# A nanobody against an archaeal transposase domain protein

The target is the transposase IS111A/IS1328/IS1533 N-terminal domain-containing protein from a Nitrososphaeria archaeon, possibly just one domain of it: MSGVYYVDTAISVDGKKRGKNKAHTVFDGEKPFKVRKLTELEDASEIYIDSLFLELYDEVLESLRKGVKVYLLKNKRLVKKLREENGLRKSDEVDAKLLSVIPKNHFK

The starting binder is a nanobody (VHH): QVQLQESGGGLVQPGGSLRLSCAASGTIVSIRILGWYRQAPGKERELVASIFSSGRKMYAESVEGRFTISRDNVKNTLYLQMNSLKPEDTAMYYCRDLISLSWGQGTQVTVSS

Computed backbone of the complex, before any changes:
Amino acid sequence: MSGVYYVDTAISVDGKKRGKNKAHTVFDGEKPFKVRKLTELEDASEIYIDSLFLELYDEVLESLRKGVKVYLLKNKRLVKKLREENGLRKSDEVDAKLLSVIPKNHFK
Amino acid sequence: QVQLQESGGGLVQPGGSLRLSCAASGTIVSIRILGWYRQAPGKERELVASIFSSGRKMYAESVEGRFTISRDNVKNTLYLQMNSLKPEDTAMYYCRDLISLSWGQGTQVTVSS
């Protein structure tokens, strides 16, 4: 799936990075990988994210200015529910992959 | 190693029905998260339906009420029953296993009068 990305977003607390290497986990439909900012996905046409928080706003706005469609999961508990129903351990990679099997109408 | 083989595509008139099959080897369909995707010419591949190991099913809005995802654990096969087909359903259809990330080769569905 070219240009379509599924992202388990990472958060920084108090404007200072926790864990020093905190990065978003991205699934491109083929493999997981890390980016520090959504804008590193330079060929993106659509980005699906599981959550939106204050520290992410600049990255989302910059992506939108470039014409990227950014979709936010309506029910952020859905990924956890699906993970638990299927006996999967908590993992950023699993969570990003699960976004790829959630239909588009569950995003806004 | 998981291998998936789609079949059951074809040419059908609007309002018609088709059942797609996805035969699996190297896995057991009852314990996997599986999906049907489609790609029309010049379009991005899109999720059509998914089935989870729990039995939960999810559908794209464009096909809900017309398509049914299911599995046969004896035959180790995933199905997509497509009813009330429309020209906009014309696409190459693929099945996929989320865990192994395996794709099948695809089967063509063409809805045309």

## The site

The nanobody's CDR2 lies against a target helix bearing K81, L82, E85 and N86. CDR3 reaches a second helical stretch, K97 to V101, and the nearby F27 and G29, while framework residues meet the target from V101 to N105.

Every structure here is computed and every binding outcome is inferred from those models, with nothing measured. Numbering runs sequentially along each chain, without an antibody scheme. Mutations are always in the binder, and each candidate is compared with its parent, the best design so far.

## CDR2 and the target helix from K81 to N86

On this prediction, F to W at position 52 would make binding weaker. The parent's F52 packs against target L82, N86 and V101, bridging the two helices. The tryptophan candidate has no reliable pose, so I can only infer that the larger ring fits that space poorly.

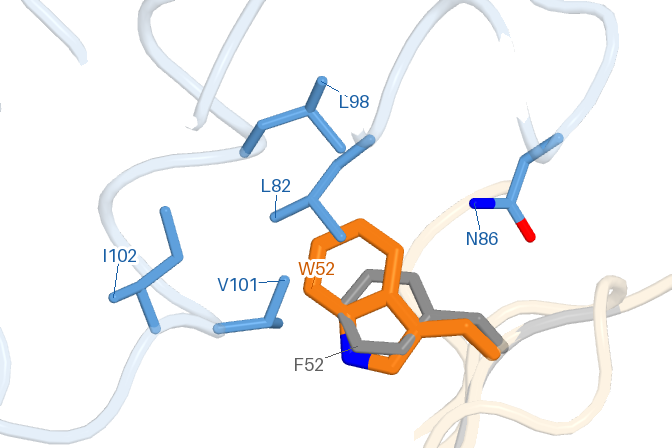
F to W at position 52 near target L82, N86 and V101, with the old side chain gray, the new one orange and target residues blue. The close-ups each come from a single predicted structure, whose polar contacts are dashed; some don't hold up in repeat predictions, and the text doesn't count them.

My guess from the model is that F to N at position 52, with R to Q at position 56, weakens binding greatly. Binder R56 normally lies on target L82 and forms a salt bridge with E85, despite the like charge of K81 nearby. The pair removes both an aromatic ring and a positive charge, and the complex is too uncertain to say which matters more.

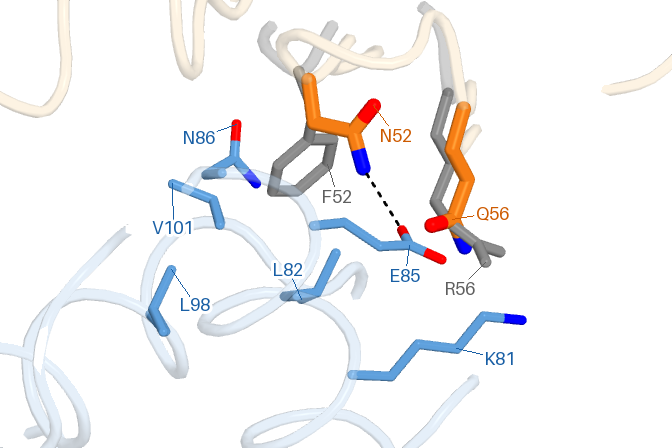
F to N at position 52 and R to Q at position 56, near target K81, L82, E85 and V101.

Changing F to I at position 52 decreases the binder's predicted affinity. Again there is no dependable pose. Isoleucine is hydrophobic but short and branched, which suggests that spanning target L82 and V101 takes the right shape as well as a nonpolar surface.

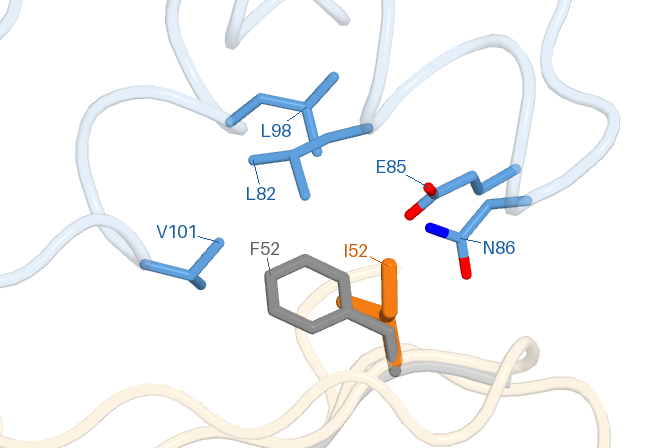
F to I at position 52, near target L82, N86 and V101.

Compared with the parent, the candidate carrying S to D at position 54, R to D at position 56 and I to N at position 99 shows a predicted loss of affinity. Binder S54 and R56 both contact target E85, while I99 only grazes target K97. Placing carboxylates beside a glutamate plausibly trades attraction for repulsion, though the model settles on no pose that could confirm it.

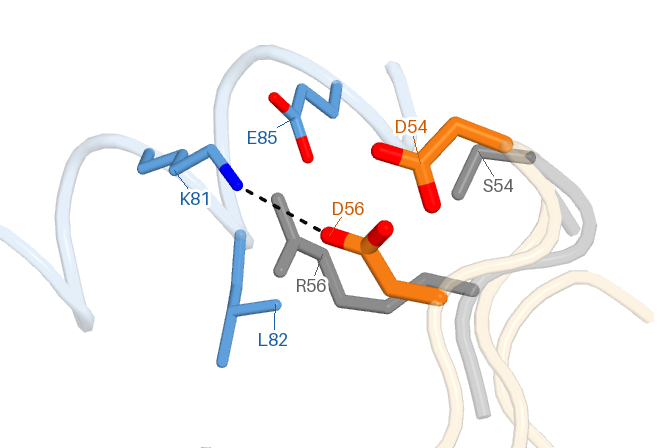
S to D at position 54 and R to D at position 56, near target K81, L82 and E85.

As modelled, S to T at position 54, R to L at position 56 and R to I at position 96 would make binding much weaker. Leucine might still cover target L82, but it cannot pair with E85. Isoleucine cannot replace the hydrogen bond from binder R96 to the backbone of target G29. The binder's placement becomes uncertain, and the three effects cannot be separated.

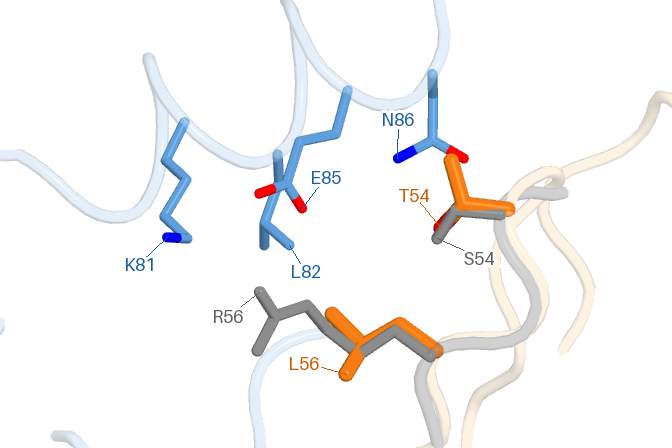
S to T at position 54 and R to L at position 56, near target K81, L82, E85 and N86.

## The surface around target V101

I expect that I to L at position 33, S to W at position 54 and L to F at position 98 together weaken binding. In the parent, CDR1's I33 lightly brushes target L88, L98 and V101, and CDR3's L98 rests on target K97, L98 and V101. Two new aromatic rings could crowd the interface, but without a trustworthy pose that remains conjecture.

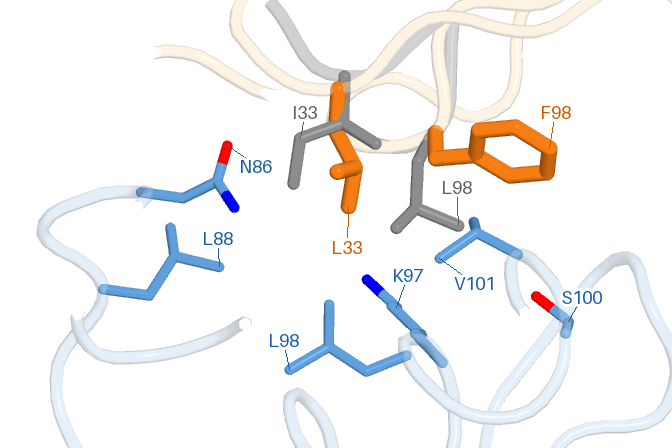
L to F at position 98 and I to L at position 33, near target L88, K97, L98 and V101.

Changing S to G at position 50 and Y to L at position 59 does not appreciably alter the predicted affinity. Glycine gives up the serine's hydrogen bond to the backbone of target V101, and position 59 stays marginal, near target P103. Binder L47, F52 and M58 lose some packing, while R32 gains a hydrogen bond to the backbone of target G87 and joins I33 against target L88. The gains may offset the losses, and the parent is kept.

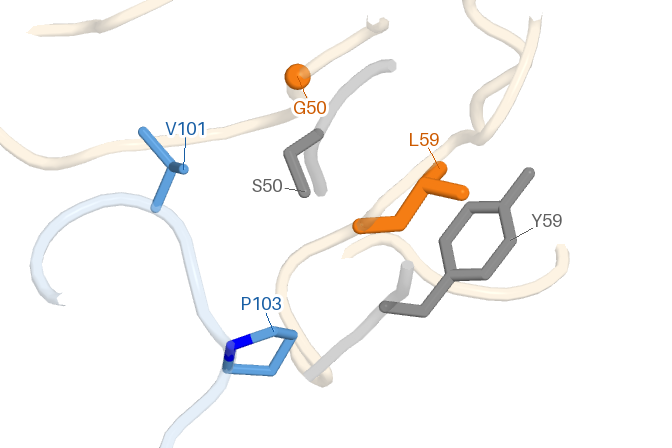
Y to L at position 59 and S to G at position 50, near target V101 and P103.

Relative to the parent, the binder with F to Y at position 52, M to Y at position 58 and L to H at position 98 shows a large predicted loss of affinity. All three positions supply nonpolar packing, with M58 lying on target P103 and H106. Each replacement brings a polar group that would be costly to bury without a partner. That is a possible explanation, but no convincing pose emerges to test it.

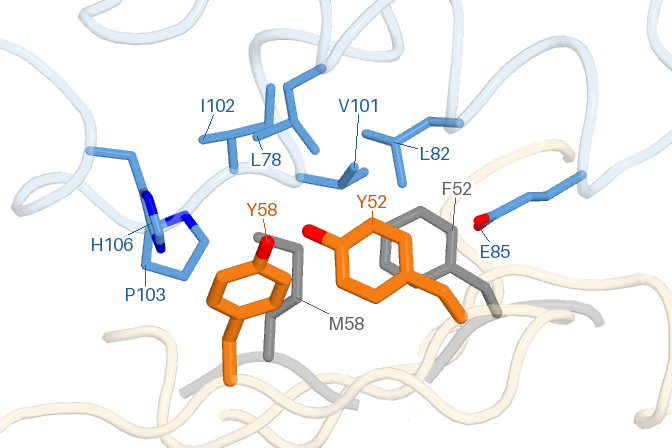
F to Y at position 52 and M to Y at position 58, near target L82, V101, P103 and H106.

## CDR3 and the contacts at target N86

On this prediction, I to S at position 99 would make binding stronger. Either side chain only skims target K97, so local contacts do not explain it. The visible change is in CDR1, where R32 now hydrogen bonds to the backbone of target N86 and packs on L88. A smaller, polar residue may let the loops settle differently. This candidate becomes the parent.

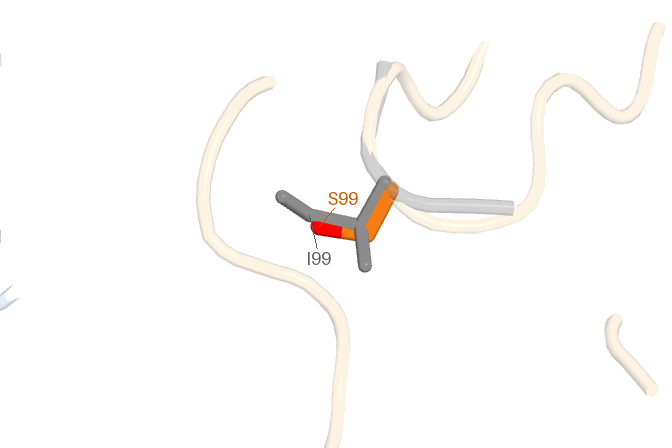
I to S at position 99, with no target residue close enough to be drawn.

My reading of the model is that S to R at position 53, R to S at position 96 and L to G at position 101 strengthen binding greatly. Position 53 keeps its main-chain hydrogen bond to target N86. Where the serine bonded to that residue's side chain, the arginine bonds to its backbone and packs against it.

The smaller CDR3 residues give up contacts: R96's hydrogen bond to target G29 and salt bridge with E30, and L101's packing on target F27. Binder R32 also loses its recent contacts. The framework, however, engages, with binder Y37 bonding to the backbone of target S100, and binder E44 packing on target V4 and bonding to S45. Trimming CDR3 may let the framework approach, though no mutation can be credited alone. All three pass into the new parent.

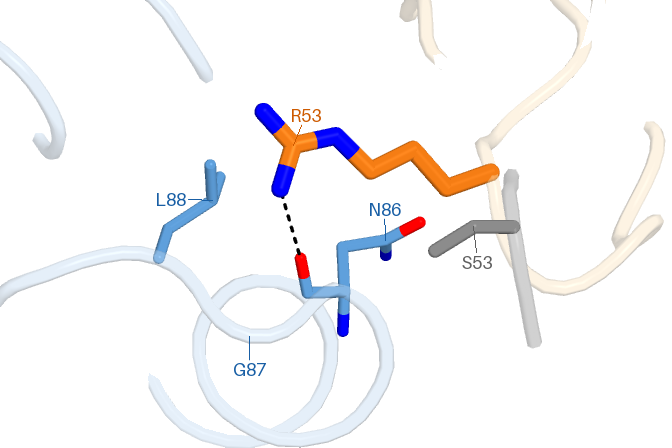
S to R at position 53, near target N86, G87 and L88.

Changing I to V at position 33, R to L at position 53 and S to Y at position 54 sharply decreases the predicted affinity. Valine still reaches target V101 but no longer N86. Leucine packs on N86 yet cannot bond to its backbone, and tyrosine loses the main-chain hydrogen bond that S54 now makes to it. Binder E44 also sheds some packing. New contacts from binder R32, L98 and W103 apparently do not make up for the loosened grip on target N86.

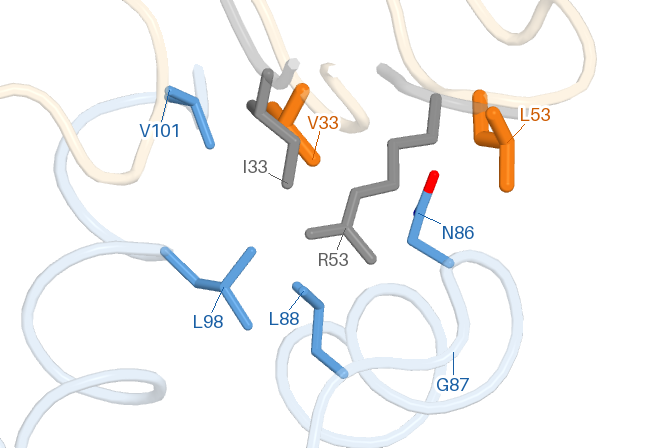
I to V at position 33 and R to L at position 53, near target N86, L88 and V101.

## The two helical patches, at target K97 and N86

Against the parent, the binder carrying L to G at position 98 shows a large predicted loss of affinity. The leucine packs on target K97 and V101, whereas glycine hardly reaches them or F27. As the only mutation, it argues that this space needs filling, although added loop flexibility could contribute.

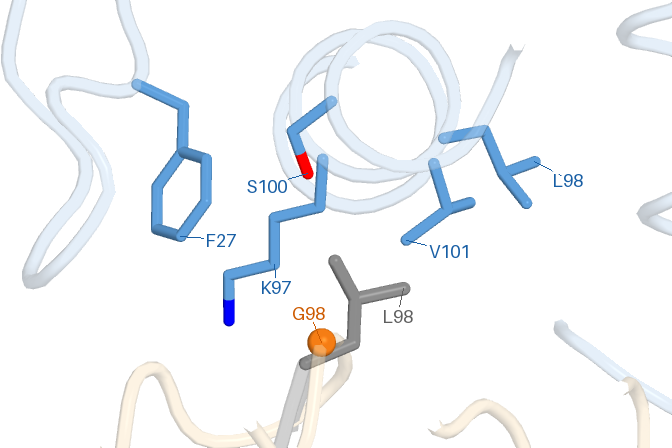
L to G at position 98, near target F27, K97 and V101.

In the model, R to Q at position 53, R to Y at position 56 and Y to V at position 59 would make binding weaker. Glutamine retains only the main-chain hydrogen bond to target N86. Tyrosine covers target L82 and removes the like charge beside K81, but forfeits the salt bridge with E85. Position 59 remains peripheral, so I suspect the lost arginine contacts.

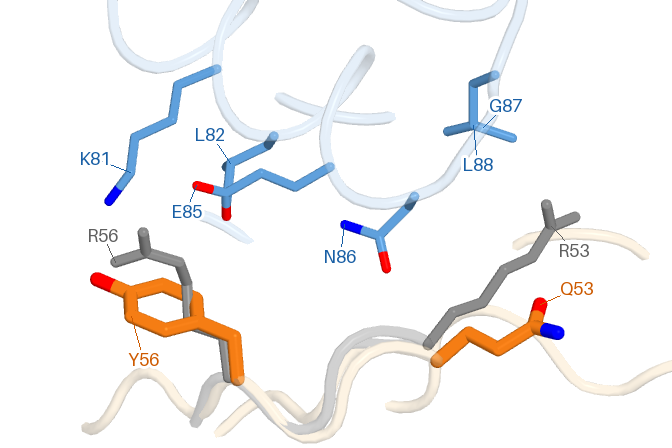
R to Q at position 53 and R to Y at position 56, near target K81, L82, E85 and N86.

I expect that I to S at position 33, R to W at position 53 and S to A at position 100 weaken binding severely. Serine loses the isoleucine's packing on target N86 and scarcely meets V101. Tryptophan lies against N86 without the arginine's bond to its backbone. Alanine drops a faint contact with target E30, and binder E44 no longer packs on target S45. Positions 33 and 53 look the likelier causes, but neither is isolated.

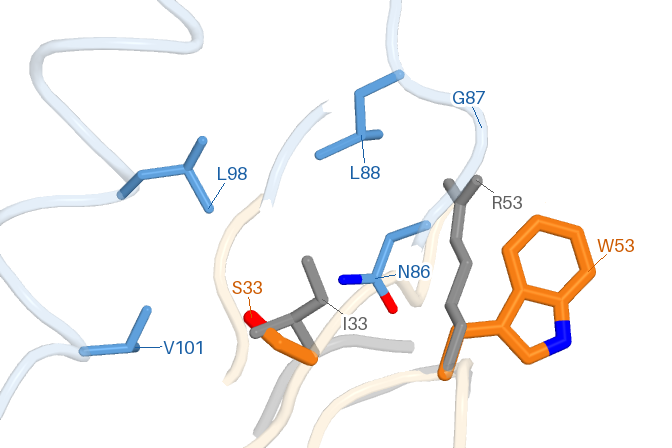
R to W at position 53 and I to S at position 33, near target N86, L88 and V101.

Changing L to I at position 98 leaves the predicted affinity about the same. Isoleucine packs on target K97 and V101 just as leucine does, so a similar aliphatic volume seems to suffice. Binder S54 gains a hydrogen bond to target N86 without evident benefit, and the parent is kept.

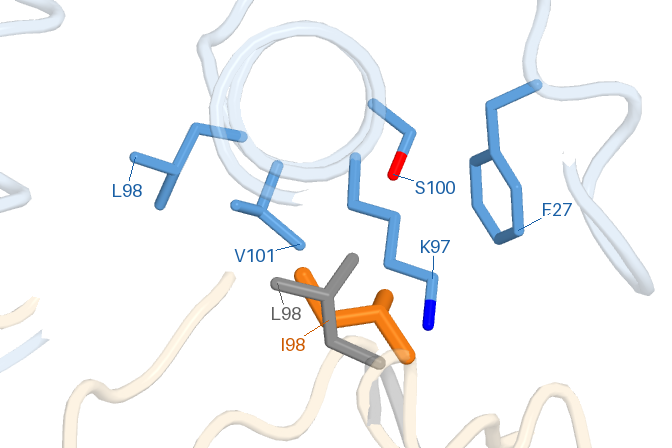
L to I at position 98, near target K97, L98 and V101.

Compared with the parent, the binder carrying I to T at position 31 and L to I at position 98 shows a predicted gain in affinity. Binder I98 now packs on target L98 as well as K97 and V101. Since that mutation alone was neutral, the gain appears to need T31, by itself or in combination. Neither residue at position 31 makes a steady target contact, so any effect is presumably indirect. Both mutations are kept.

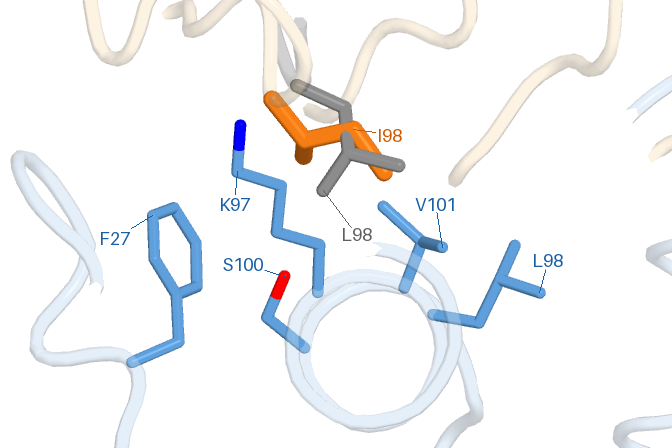
L to I at position 98, near target F27, K97, L98 and V101.

## What the target wants

That last candidate is the best overall, with a confidently modelled interface and far stronger predicted binding than the start. It carries T31, R53, S96, I98, S99 and G101: QVQLQESGGGLVQPGGSLRLSCAASGTIVSTRILGWYRQAPGKERELVASIFRSGRKMYAESVEGRFTISRDNVKNTLYLQMNSLKPEDTAMYYCSDISSGSWGQGTQVTVSS

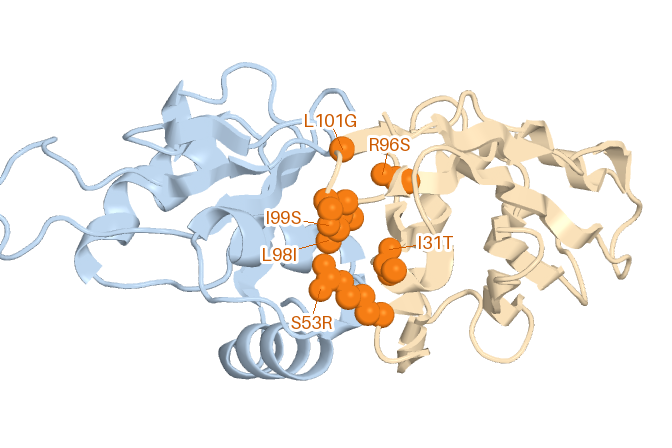
The final complex, with the target pale blue, the binder pale orange and side chains that differ from the start shown as orange spheres.

The predictions favor well-fitted hydrophobic side chains around target V101. That means phenylalanine at binder position 52, leucine or isoleucine at 98 and probably isoleucine at 33, with L47 and M58 covering the region around target P103.

On the other helix, they favor arginine at 53 to hold target N86, serine at 54 beside it, and arginine at 56 to pair with target E85. This evidence comes from combined mutations and is less certain.

Small residues at binder positions 96, 99 and 101 accompany the predicted gains, as does threonine at 31. In the resulting model, the main chain of S99 bonds to target K97, and framework Y37, E44, R45 and W103 make hydrogen bonds to target S100, S45, D28 and G29, respectively.

The models argue against replacing F52 or emptying position 98. More tentatively, they disfavor shrinking I33, giving up either CDR2 arginine, and putting acidic or bulky residues at position 54, beside target E85.